The target is an HTH lysR-type domain-containing protein from Pseudomonadota.

Target sequence: MSDKRLLVFYTVAKVLSFTKAAKKLHMTQPAVTFQVRQLEEKFDLKLFDRKQNRIYLTEAGQKAFYYADKIFNLNNEMQHELKILSDEQNTSINLGGSTTVAQYLLPLLLKGFLKEYPF

Starting nanobody sequence: QVQLQESGGGLVQAGGSLRLSCAASGRTSYIFYLGWFRQAPGKEREFVATIIRFGPNTYYTDSVKGRFTISRDNAKNTVYLQMNSLKPDDTAVYYCAATPRPDDDTSEPEGYDYWGQGTQVTVSS

Structure prediction before any mutation:
């Protein structure tokens, strides 16, 4: 499942509006609707109901939202912890004995490190 | 339509305990948060605690953390507020409230669509 599809669902769920979610995501409303429909088709479950011109999360939608929220929070925690580790390693590395050399090589080392730890 | 019915209020001495119950009926499948607010005479309605319908997430106002515990029984569509170490400042009408919105602003009364009639809790010194 792509991170974009889950993010679209999560955003719609937080505001209970396809139009408002589209604005937040810088997407068209039809694109938002398509992404949600693809997720619903993957699980063969409706995640939203329409009632009295309002949108609600179904029971399946409530469960999906709970896990989507955990996934995004864990992703944010991982990015934070990796940023701390990268900052610590880069300040301790003496690459060629010069601060200028370290500053030039720092972006390259970060790219290599992130490729080996893609999470 | 969701109906909420509180029970368990009453008079208790400071330091004592009470357990409030809130039974939900009607279209309960759309409820996302179910929780408690309170209103002392002459004061605004204040957030106390809320619980997510699916998952372990609970939220409390600071003044009740460590003393109050919110819990749920989904099979009975009922939420409980266990209130321990009660203080005179806890005296209020306690309202059960519910919303279908997963909005992070769970502390505002305007975020809740359904309300019970309230149950009086009085803590004597």
């Amino acid at each position: 499942m792509s991170d974009k599809r889950l993010l679209v669902f999560y955003t719609v769920a937080k505001v209970l509006s396809f139009t408002k979610a589209a604005k937040k995501l810088h997407m068209t409303q039809p694109a938002v609707t398509f992404q949600v429909r693809q997720l619903e088709e993957k699980f063969d479950l409706k995640l939203f109901d329409r009632k009295q011109n309002r949108i609600y999360l179904t029971e399946a939608g409530q469960k999906a939202f709970y896990y989507a929220d955990k996934i995004f929070n864990l992703n944010n925690e991982m990015q934070h912890e990796l940023k701390i580790l990268s900052d610590e390693q880069n300040t301790s590395i003496n690459l060629g004995g010069s601060t200028t050399v370290a500053q030039y090589l720092l972006p390259l080392l970060l790219k290599g490190f992130l490729k080996e730890y893609p999470f | 339509q969701v109906q909420l019915q509180e029970s368990g209020g009453g008079l208790v001495q400071a330091g004592g305990s009470l357990r409030l119950s809130c039974a939900a009926s009607g279209r309960t499948s759309y409820i996302f948060y179910l929780g408690w607010f309170r209103q002392a005479p002459g004061k605004e309605r204040e957030f106390v605690a809320t619980i997510i319908r699916f998952g372990p997430n609970t939220y409390y106002t600071d003044s009740v953390k460590g003393r109050f515990t919110i819990s749920r029984d989904n099979a009975k569509n009922t939420v409980y507020l266990q209130m321990n170490s009660l203080k005179p400042d806890d005296t209020a009408v306690y309202y059960c409230a519910a919303t279908p919105r997963p909005d992070d602003d769970t502390s505002e009364p305007e975020g809740y669509d359904y309300w019970g009639q309230g149950t009086q809790v009085t803590v004597s010194s």

All structures and binding effects here are computed, so experiments might show something different.

The first round mutates proline 100 to phenylalanine in the binder's CDR3 loop (numbering runs sequentially along each chain). Binding is expected to stay about the same, so the starting design remains the reference, the best design so far on which each round builds. The ring keeps proline's contact with target Tyr56 and adds target Leu16. However, binder Arg101 and Pro102 lose their packing on Leu16, and binder Asp113 loses its salt bridge to target Arg54, which may cancel the gain.

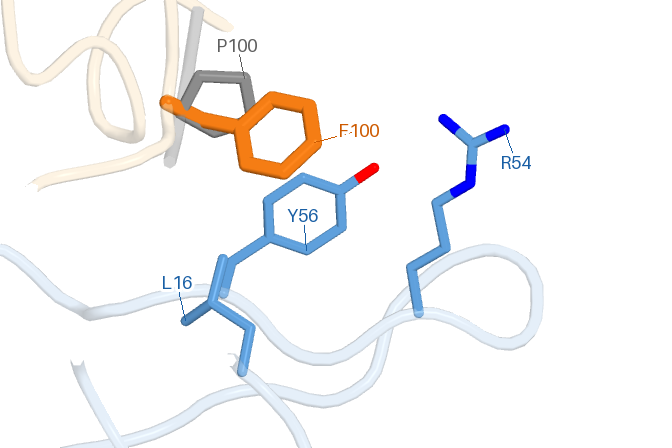
Proline 100 to phenylalanine, with the old side chain gray, the new one orange, and target Leu16, Arg54 and Tyr56 blue. The close-ups each come from a single predicted structure, whose polar contacts are dashed; the text counts only contacts that most of the models share.

In CDR1, phenylalanine 32 to valine is expected to make little difference, and the reference stands. Phenylalanine lies against target Leu57, Gln62 and Phe65, whereas the shorter valine reaches only Gln62. The contacts do not explain why this loss is tolerated.

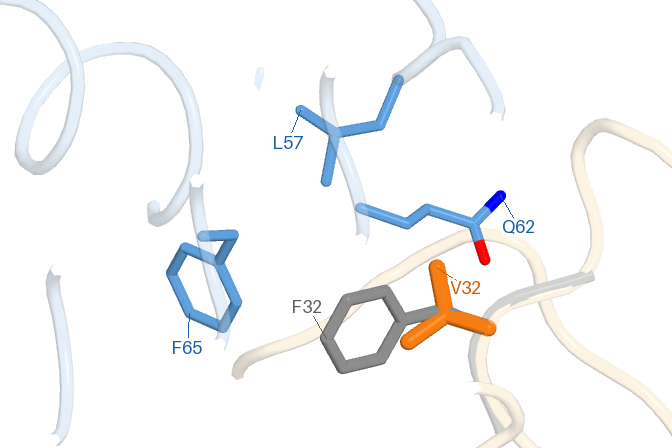
Phenylalanine 32 to valine, beside target Leu57, Gln62 and Phe65.

Mutating glycine 55 to phenylalanine in CDR2 is expected to help, and this design becomes the reference. Glycine only grazes target Tyr66, while the ring packs against target Lys63, Tyr66 and Tyr67. Binder Ile52 and Asn57 also take over from Pro56 in contacting Tyr66. Covering this aromatic patch probably outweighs losing the contact of binder Phe32 with target Leu57 and the salt bridge from binder Asp104 to target Lys14.

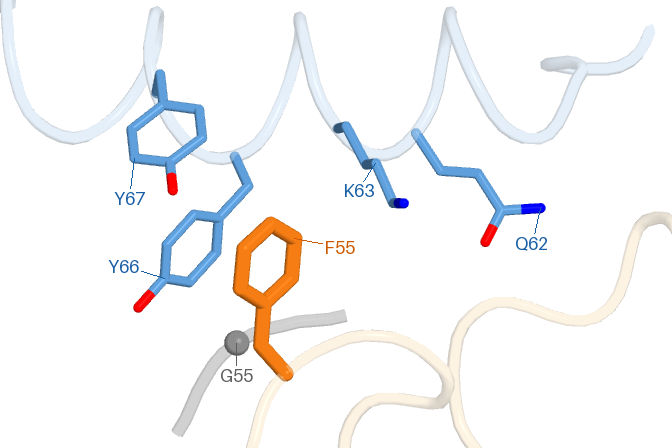
Glycine 55 to phenylalanine, with target Gln62, Lys63, Tyr66 and Tyr67.

The next round pairs phenylalanine 55 to proline with asparagine 57 to aspartate. The result is expected to be a much weaker binder and is dropped. No reliable bound arrangement emerges, so contacts cannot be compared. Proline removes the aromatic ring and restricts the backbone, but either mutation could contribute.

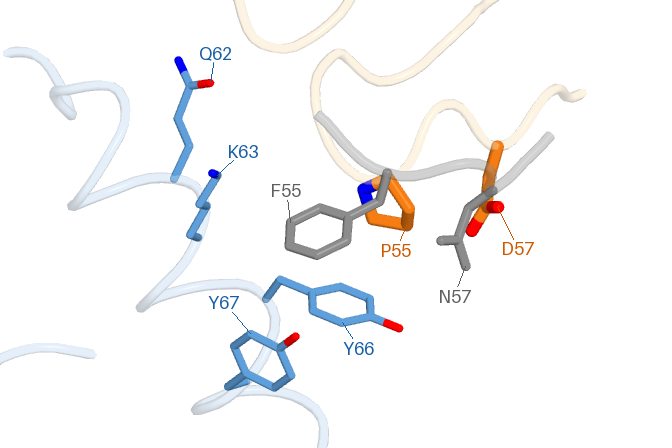
Phenylalanine 55 to proline and asparagine 57 to aspartate, with target Gln62, Lys63, Tyr66 and Tyr67.

Together, serine 29 to lysine in CDR1 and phenylalanine 55 to serine are expected to hurt, and neither is kept. Position 29 still bonds to target Gln62 through its backbone. Ser55 touches target Tyr66 but gives up Lys63 and Tyr67, a plausible cause that this pairing cannot isolate. Binder Asp104 regains its salt bridge without rescuing the design.

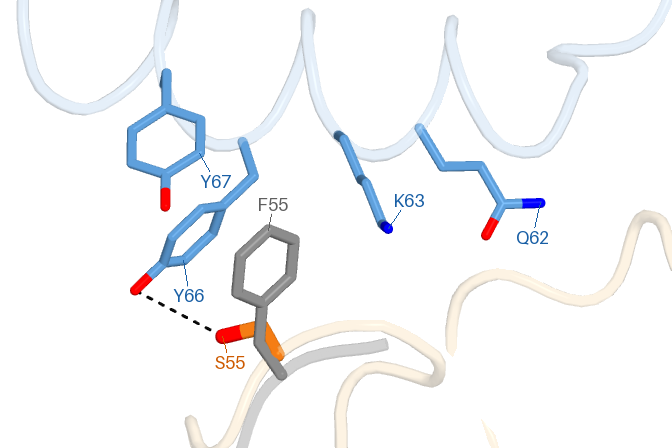
Phenylalanine 55 to serine, near target Gln62, Lys63, Tyr66 and Tyr67.

Phenylalanine 55 to isoleucine is expected to hurt badly, so Phe55 stays. The binder can no longer be placed on the target with confidence. Hydrophobicity alone seems insufficient here: a flat ring may fit against the target's tyrosines where a side chain branched close to the backbone fits worse than none at all.

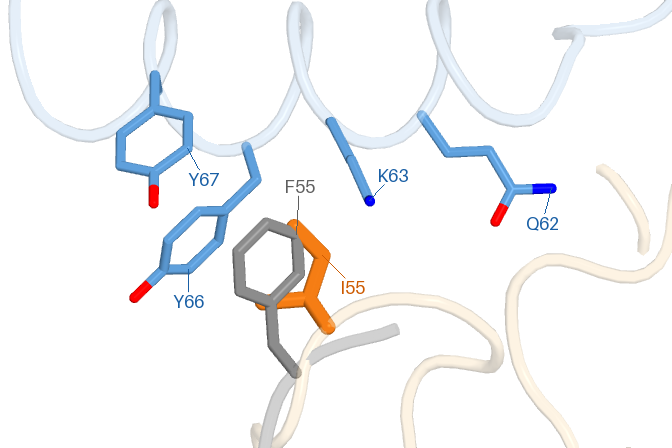
Phenylalanine 55 to isoleucine, with target Gln62, Lys63, Tyr66 and Tyr67.

Combining tyrosine 30 to phenylalanine in CDR1 with proline 102 to isoleucine in CDR3 is expected to give a far weaker binder, which is discarded. In the reference, Tyr30 engages target Asp49, Lys51 and Tyr56, and Pro102 rests on the hydrophobic target residues Leu16, Leu57 and Phe65. The variant has no dependable bound structure to show which change matters more.

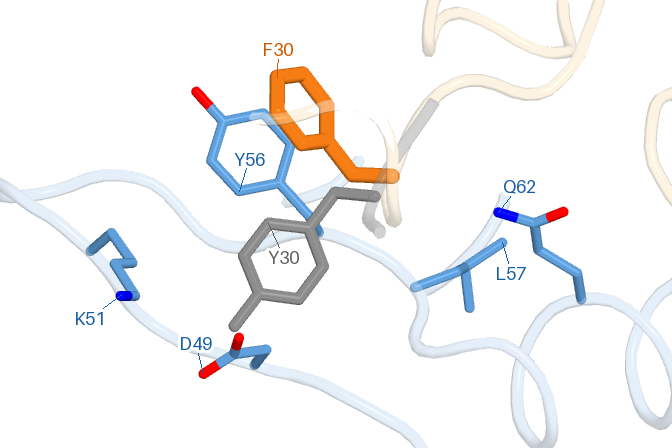
Tyrosine 30 to phenylalanine, with target Asp49, Lys51, Tyr56, Leu57 and Gln62.

On its own, tyrosine 30 to phenylalanine is expected to hurt, though less severely, and is not retained. The ring packs as before, but without the hydroxyl it cannot hydrogen-bond to target Asp49, and its backbone bond to target Gln62 also disappears. These polar contacts appear valuable, and the larger loss in the previous round suggests that replacing Pro102 adds harm.

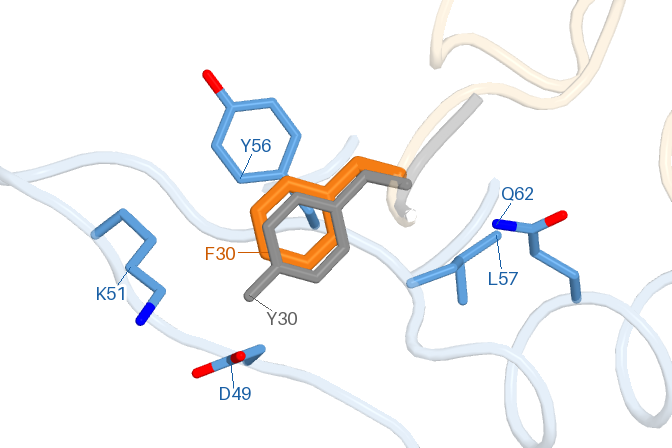
Tyrosine 30 to phenylalanine, beside target Asp49, Lys51, Tyr56, Leu57 and Gln62.

With phenylalanine 55 to glycine and, in CDR3, arginine 101 to threonine, the design is expected to be a much weaker binder, leaving the reference unchanged. Its position on the target is uncertain. Losing the ring probably matters, but the starting design docks with Gly55, so that reversal seems only part of the explanation.

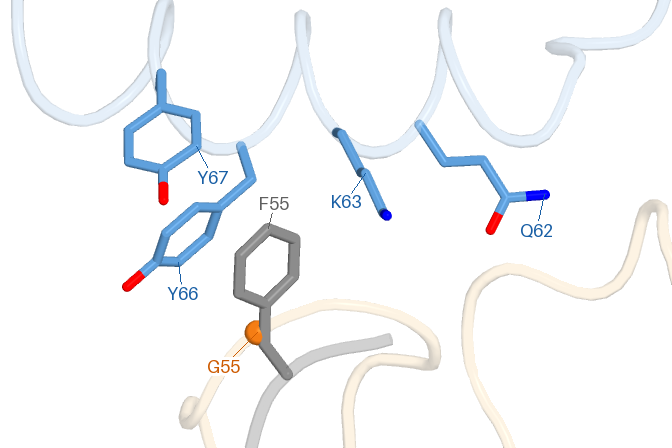
Phenylalanine 55 to glycine, near target Gln62, Lys63, Tyr66 and Tyr67.

Arginine 101 to threonine alone is expected to hurt and is set aside. Threonine packs against target Leu16, which arginine only brushes, and salt bridges return from binder Asp104 and Asp113 to target Lys14 and Arg54, respectively. These apparent gains leave the outcome unexplained, a reminder that added contacts need not improve a design.

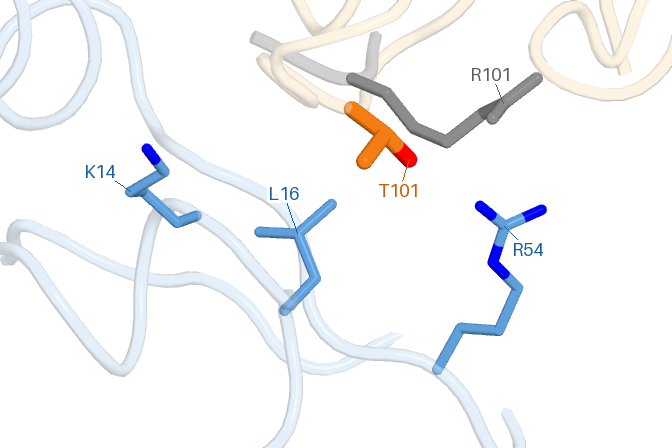
Arginine 101 to threonine, with target Lys14, Leu16 and Arg54.

Back in CDR1, phenylalanine 32 to isoleucine is expected to yield a weaker binder, so Phe32 stays. Contact with target Phe65 vanishes, as does the backbone hydrogen bond from binder Ile31 to target Gln62. Valine also loses Phe65 yet is tolerated in the starting design, so the cost may depend on side-chain shape or the altered CDR2.

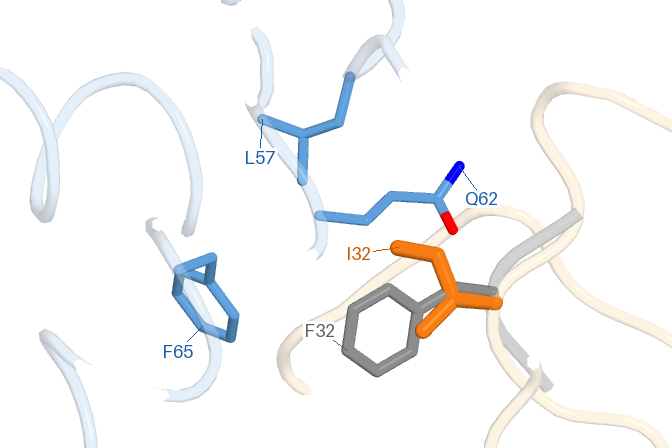
Phenylalanine 32 to isoleucine, beside target Leu57, Gln62 and Phe65.

In CDR2, phenylalanine 54 to leucine is expected to help greatly, and it joins Phe55 in a new reference. Both side chains lie along the target helix at Glu59, Gln62 and Lys63. Elsewhere, binder Arg53 gains a hydrogen bond to Gln62 as binder Ile31 loses its own, and binder Asp113 again pairs with target Arg54. The smaller leucine may let the loop settle more comfortably against the helix.

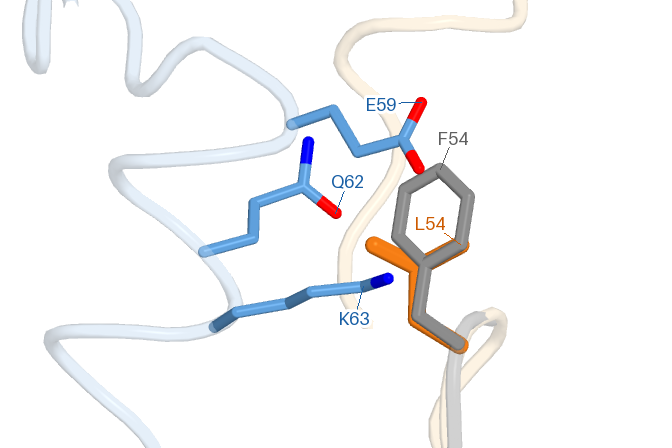
Phenylalanine 54 to leucine, with target Glu59, Gln62 and Lys63.

Proline 100 to methionine is expected to leave binding essentially unchanged and is not adopted. The flexible side chain touches target Tyr56 as proline does, while binder Asp113 loses its salt bridge to target Arg54. That bridge therefore looks dispensable.

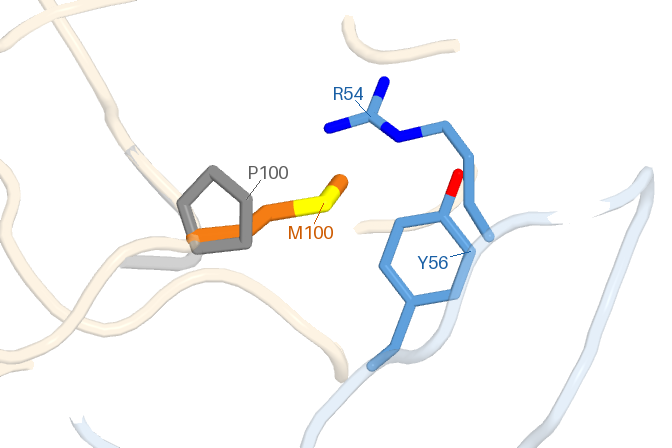
Proline 100 to methionine, near target Arg54 and Tyr56.

Changing asparagine 57 to serine in CDR2 is expected to be roughly neutral, and the reference keeps asparagine. Serine preserves the hydrogen bond to target Tyr66 but no longer packs against it, suggesting that this packing contributes little.

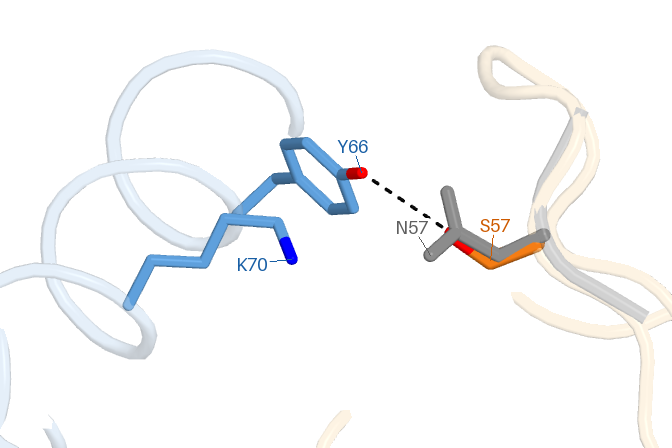
Asparagine 57 to serine, with target Tyr66 and Lys70.

Another round combines asparagine 57 to aspartate with aspartate 104 to valine in CDR3. This design is expected to be a stronger binder, and both mutations enter the reference. Asp57 retains the hydrogen bond and packing with target Tyr66, and its negative charge adds a salt bridge to target Lys70. Position 104 goes from skimming target Lys14 to making no lasting contact, and binder Asp113 loses its bridge. The new charge pair is a likely source of the gain, though neither mutation is tested alone.

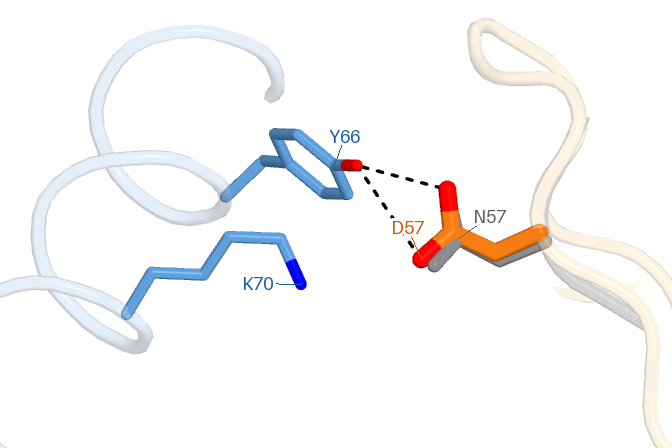
Asparagine 57 to aspartate, beside target Tyr66 and Lys70.

Mutating leucine 54 to tyrosine is expected to hurt, so leucine is kept. Tyrosine still covers target Glu59, Gln62 and Lys63, but Gln62 trades its hydrogen bond with binder Arg53 for bonds to the backbone of binder Tyr30 and Ile31. This resembles the arrangement with Phe54, suggesting that an aromatic ring here seats the loops less favorably.

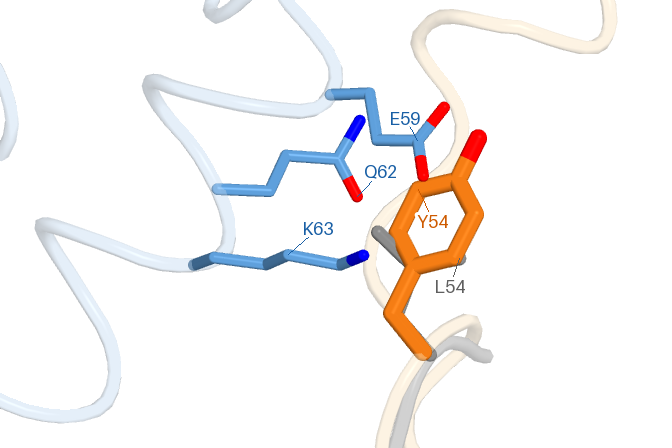
Leucine 54 to tyrosine, with target Glu59, Gln62 and Lys63.

The best design overall carries phenylalanine 54 to leucine, glycine 55 to phenylalanine, asparagine 57 to aspartate and aspartate 104 to valine. It is expected to be a much stronger binder than the starting nanobody, and its interface is modelled with confidence.

Final sequence: QVQLQESGGGLVQAGGSLRLSCAASGRTSYIFYLGWFRQAPGKEREFVATIIRLFPDTYYTDSVKGRFTISRDNAKNTVYLQMNSLKPDDTAVYYCAATPRPDVDTSEPEGYDYWGQGTQVTVSS

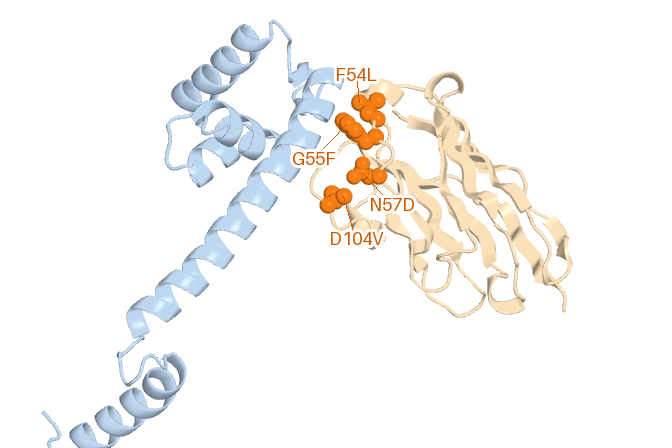
The whole final complex, with the target pale blue, the binder pale orange and the side chains that differ from the start as orange spheres.

Against this target, the predictions favor a CDR2 fitted closely to the helical face running from Glu59 to Lys70. Binder position 54 does better with leucine than with an aromatic ring, apparently freeing Arg53 to bond with target Gln62. Position 55 prefers phenylalanine against target Lys63, Tyr66 and Tyr67. Position 57 suits a small hydrogen-bonding partner for Tyr66, probably best an acidic one that also reaches target Lys70.

Outside CDR2, the predictions favor keeping binder Tyr30 with its hydroxyl on target Asp49, Phe32 against target Phe65, Arg101 beside target Leu16, and probably Pro102 on the neighboring hydrophobic patch. Position 100 accepts larger hydrophobic side chains without benefit. The choices to avoid are isoleucine at 55 or 32, phenylalanine at 30, threonine at 101, and small residues or probably proline at 55. Salt bridges from binder Asp104 and Asp113 are poor guides, since they come and go without tracking predicted binding strength.